User: The target is an SRPBCC domain-containing protein from Arthrobacter, possibly just one domain of it.

Target sequence: MAAVDRIQAEVFLSCSVAHAWTVFVHEKGQWWPEMDFWPVAGSLLTEHWELDGVSFQATGVVEDVVEGRRLVFSWREGDWERPTTVECTFDSDGAGARICLTESGFAALSDGGALAADHRAGWVYHLQTLKQHVEETKTPHGVGERQSTEGVPGQPPP

Starting 93-residue minibinder: MRGWSREEALEKVREFLEEVGEGELSEEVVEEKLLLLVFIVRRIIAAAKARGEPDEEAYYNEVIKPEVKELVKEGRIREAVRYLGEVLEERLQ

Where does the binder sit?

Reply: Against the target's helical stretch from A114 to H126, nearby strands carrying W49, F56 and W75, and loops bearing W32, E34 and D52. It mainly uses its N-terminal loop and helix 2. Every structure and outcome here is computed, not measured.

User: Can you tell me whether M1->N with F39->Y improves or worsens binding?

Reply: The prediction is that it worsens it. The binder's M1 nestles among target W32, W75, H119, G122, W123 and H126, while F39 in helix 2 lies against target D118. The variant has no reliable pose. Short, polar asparagine may suit that aromatic pocket poorly, but the substitutions aren't separated.

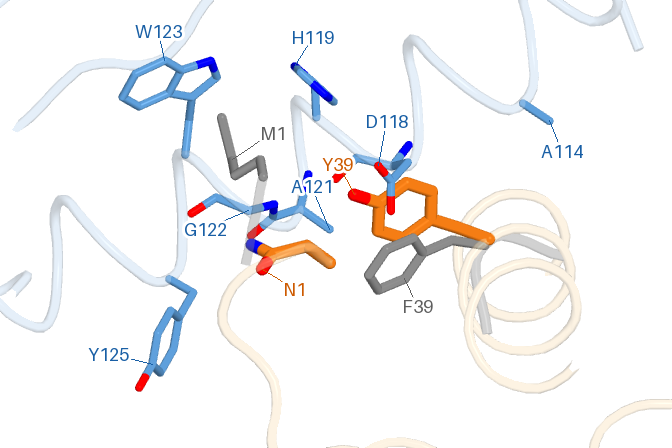
M1->N and F39->Y near target D118, H119 and W123, with old side chains gray, new ones orange and target residues blue. Dashes in these pictures mark polar contacts in a single prediction; the description keeps to bonds found in a majority of the models.

User: What would you expect from M1->R, E32->Q and R91->K?

Reply: Expect weaker binding, likely. Originally, binder E32 in helix 2 and R91 in helix 4 form salt bridges with target R120 and D52. Glutamine drops one of those charges, and arginine brings charge to methionine's pocket. The variant can't be placed with certainty, so the cause stays open.

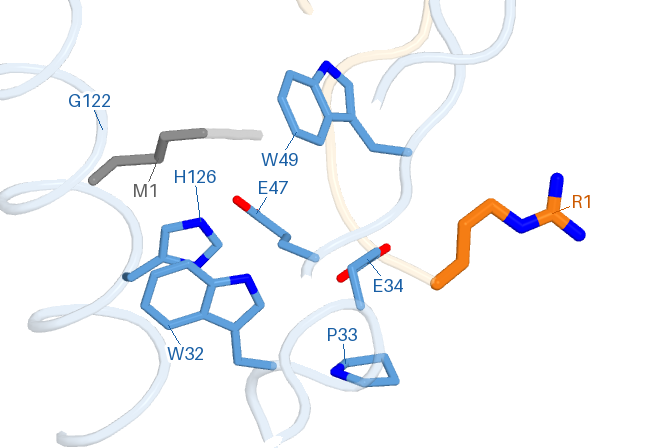
M1->R near target W32, E34 and H126.

User: Does the variant with R2->K, F39->R and I44->L represent an improvement?

Reply: Yes, a predicted improvement, and it becomes the working design. The binder's K2 keeps arginine's packing on target E34 and W49 and its backbone hydrogen bonds to E47 and H126, but loses the E34 salt bridge and Y125 contacts. Binder R39 gains a salt bridge and hydrogen bond with target D118 and touches A121. L44 in helix 2 grazes target L51 and D52, where isoleucine had no lasting contact. The pose also shifts, so no single substitution earns the credit.

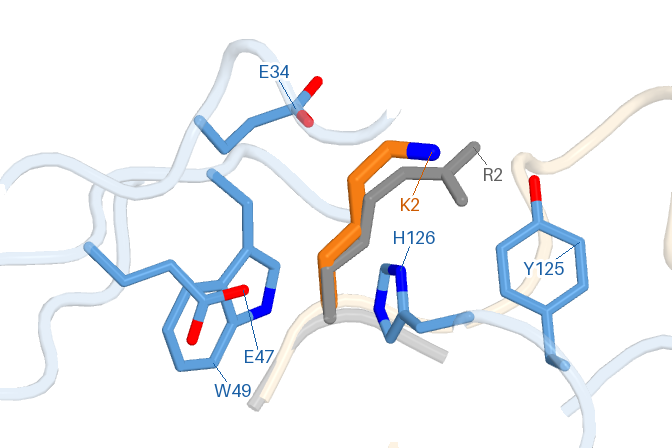
R2->K beside target E34, W49 and Y125.

User: Does K2->G help or hurt?

Reply: It is predicted to hurt. The backbone hydrogen bonds survive, but the packing on target E34 and W49 goes, suggesting that a long side chain is useful here. Binder R39 also trades its hydrogen bond to target D118 for contact with G122.

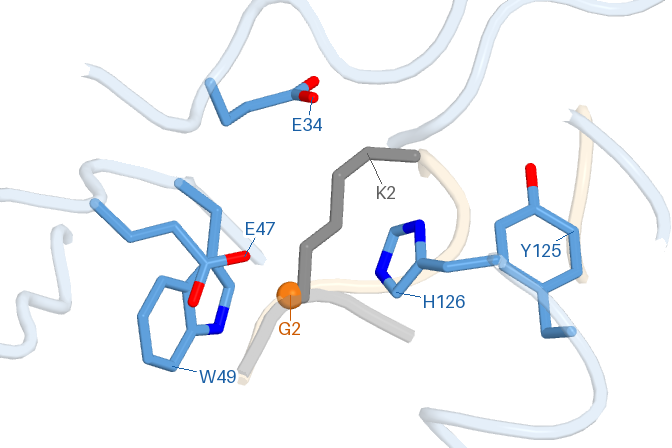
K2->G beside target E34, E47 and W49.

User: What would you expect from E15->S?

Reply: Probably weaker binding. Neither residue at this helix 1 position holds a contact with the target, so the interface doesn't explain it. Serine's lower helix propensity is one possibility.

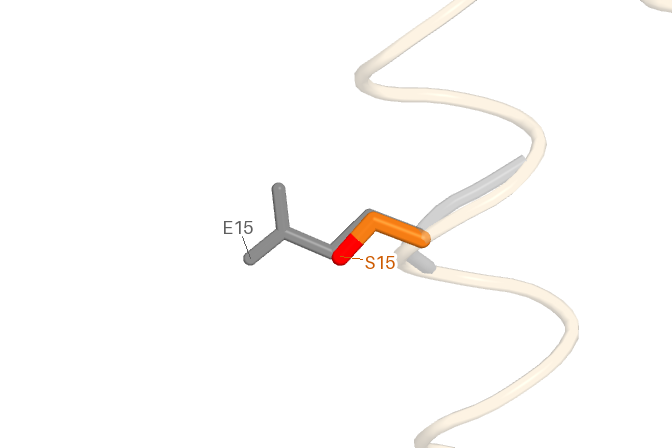
E15->S, with no target residue near enough to show.

User: Is R39->F an improvement?

Reply: Yes, a large predicted improvement, and this is now the working design. Restoring phenylalanine gives up the bonds to target D118, and the ring lies on A121, G122 and Y125. Alanine and glycine leave a shallow surface that a flat hydrophobic ring plausibly covers well. Elsewhere, binder K2 hydrogen-bonds to target Y125 and binder E32 reaches V124 and Q128, while binder R42 loses A114 and R91 loses D52.

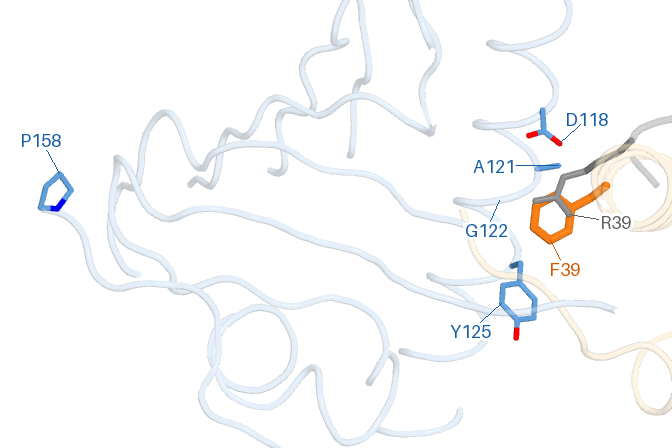
R39->F near target D118, A121, G122 and Y125.

User: Can you tell me whether A46->D improves or worsens binding?

Reply: Neither; it looks neutral in the prediction. Both residues rest against target F56 from helix 2, and the charge finds no partner. The working design keeps alanine.

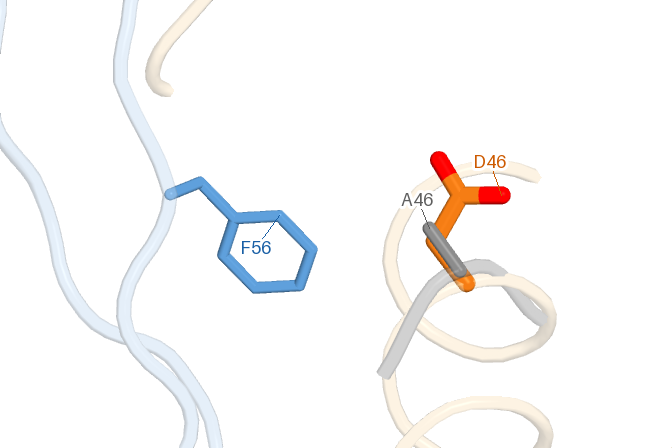
A46->D beside target F56.

User: What would you expect from M1->H with R43->M?

Reply: Expect much weaker binding, with no dependable pose. Histidine is stiffer and more polar than the pocket's methionine, and binder position 43 in helix 2 can no longer form a salt bridge with target D118. Either could contribute.

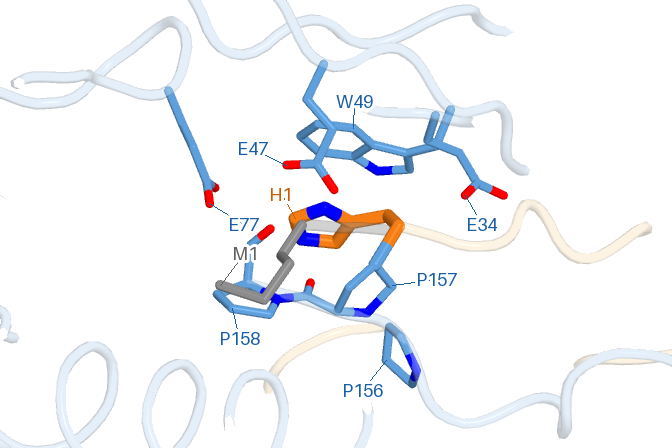
M1->H near target E47, W49 and E77.

User: Does G21->A improve on the working design?

Reply: No, it is a predicted regression. This helix 1 position has no persistent target contact with either residue, so the contacts offer no reason.

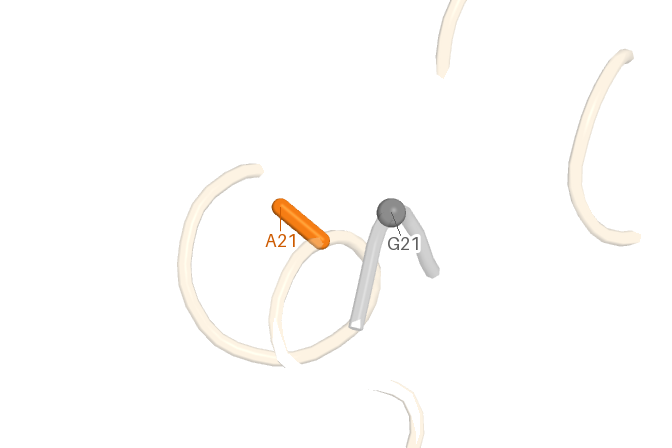
G21->A, with no target residue within view.

User: Is binding better or worse with E32->Y and R51->D?

Reply: Far worse, as modelled. Binder Y32 still touches target V124 but loses glutamate's hydrogen bond to Q128. In helix 2, binder D51 keeps contact with target V54 but loses arginine's salt bridge to D52. The two aspartates may repel, though neither substitution is isolated.

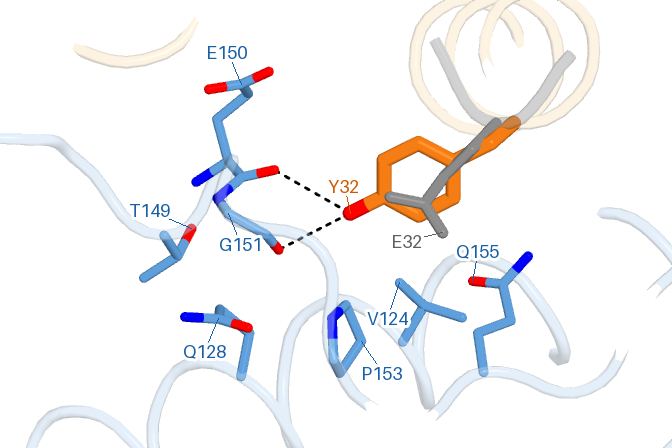
E32->Y near target V124 and Q128.

User: What would you expect from M1->R alone?

Reply: Expect much weaker binding. This substitution by itself leaves the binder without a trustworthy pose. The target's tryptophan-lined pocket probably favors methionine's flexible, nonpolar chain over a larger, charged one.

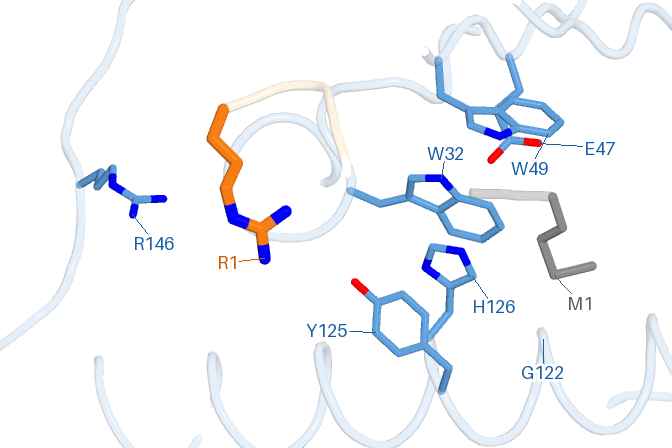
M1->R near target W32, W49 and H126.

User: Do M1->Q, L35->I and R43->H make an improvement?

Reply: No, a large predicted regression, and the pose is unresolved. Glutamine is about methionine's size but polar. Isoleucine alters a helix 2 leucine that rests on target A121 and V124, and histidine is ill suited to replace the salt bridge with D118. The result fits a preference for methionine without isolating it.

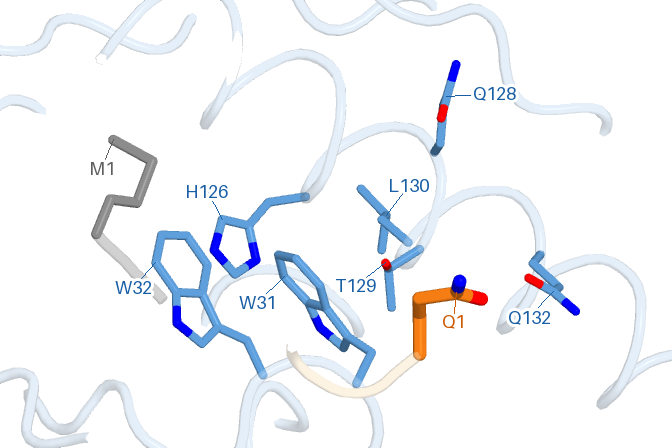
M1->Q near target W31, W32 and H126.

User: Can you tell me whether W4->P with A46->D improves or worsens binding?

Reply: It improves predicted binding, and both substitutions enter the working design. Binder P4 touches target Y125 as tryptophan did, and D46 stays on F56. In helix 1, binder R6 gains packing on target D52 and K12 on Y125, while K2 loses its Y125 hydrogen bond. Since A46->D alone looks neutral, proline is the likelier contributor, perhaps by stiffening the N-terminal loop.

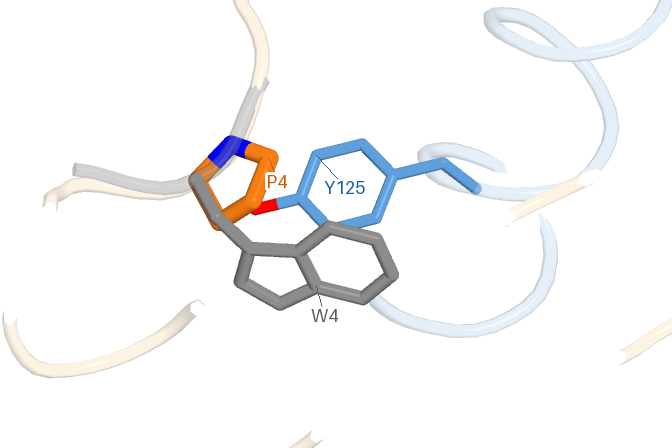
W4->P beside target Y125.

User: What would you expect from R51->N?

Reply: Expect roughly unchanged binding, so the working design keeps arginine. Asparagine loses the target D52 salt bridge and V54 packing, but hydrogen-bonds to the D52 backbone, and binder A47 gains contact with D52. These may offset one another.

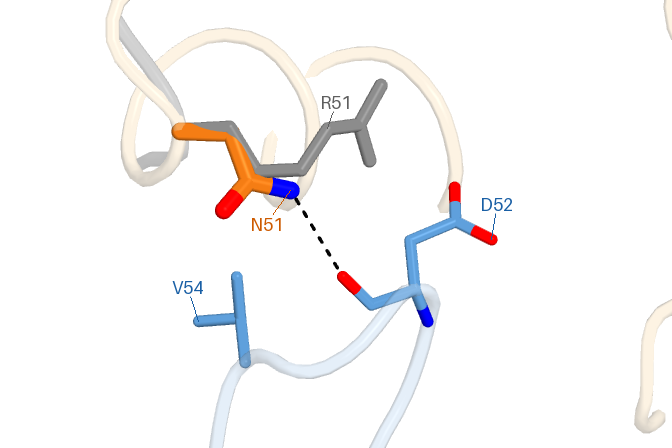
R51->N beside target D52 and V54.

User: Does combining K2->R, R6->P and F39->R bring an improvement?

Reply: No, a large predicted regression. Binder R2, R39 and R91 regain salt bridges with target E34, D118 and D52. However, P6 swaps arginine's D52 bridge for contact with L51 and may disturb helix 1. Position 39 loses target Y125, and binder E32 and L36 lose V124. The earlier comparison at position 39 makes arginine there a suspect, though the others may contribute.

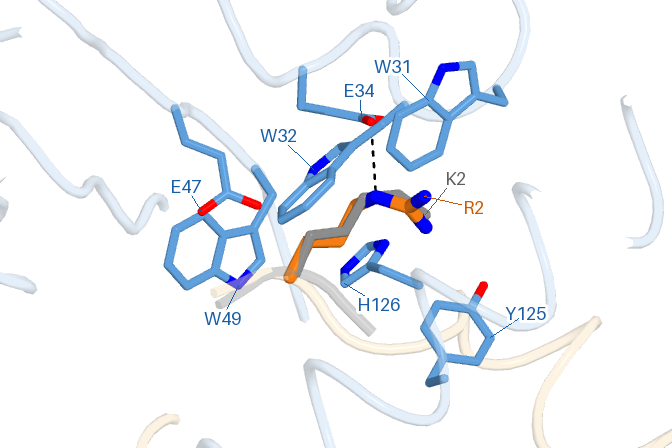
K2->R near target E34, W49 and Y125.

User: Which design is best overall?

Reply: The one carrying R2->K, W4->P, I44->L and A46->D, with F39 restored. Its modelled interface is confident, and its predicted binding is far better than the start's.

Final sequence: MKGPSREEALEKVREFLEEVGEGELSEEVVEEKLLLLVFIVRRLIDAAKARGEPDEEAYYNEVIKPEVKELVKEGRIREAVRYLGEVLEERLQ

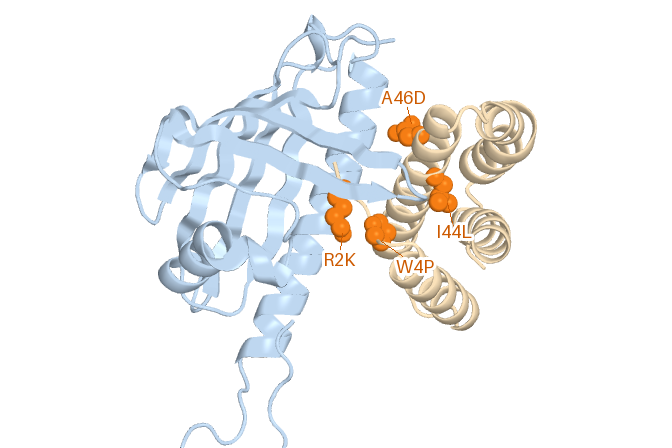
The final complex, with the target pale blue, the binder pale orange and side chains changed from the start as orange spheres.

User: What does this target want from a binder?

Reply: The predictions favor methionine at binder position 1, in the target's aromatic pocket, and a long side chain such as lysine at position 2, against E34 and W49. They favor phenylalanine at 39 over target A121, G122 and Y125, with binder L35 and L36 covering V124 nearby. Proline at 4 appears useful beside Y125. Arginines at 6, 43 and 51 meet the target's acidic D52 and D118, although 51 tolerates asparagine, and 46 accepts alanine or aspartate.

They disfavor arginine at 1 or 39, glycine at 2, and, for reasons the contacts don't show, serine at 15 and alanine at 21. Other polar residues at 1, aspartate at 51 and proline at 6 are suspect only from combined substitutions. Overall, they favor keeping hydrophobic packing over trading it for extra salt bridges.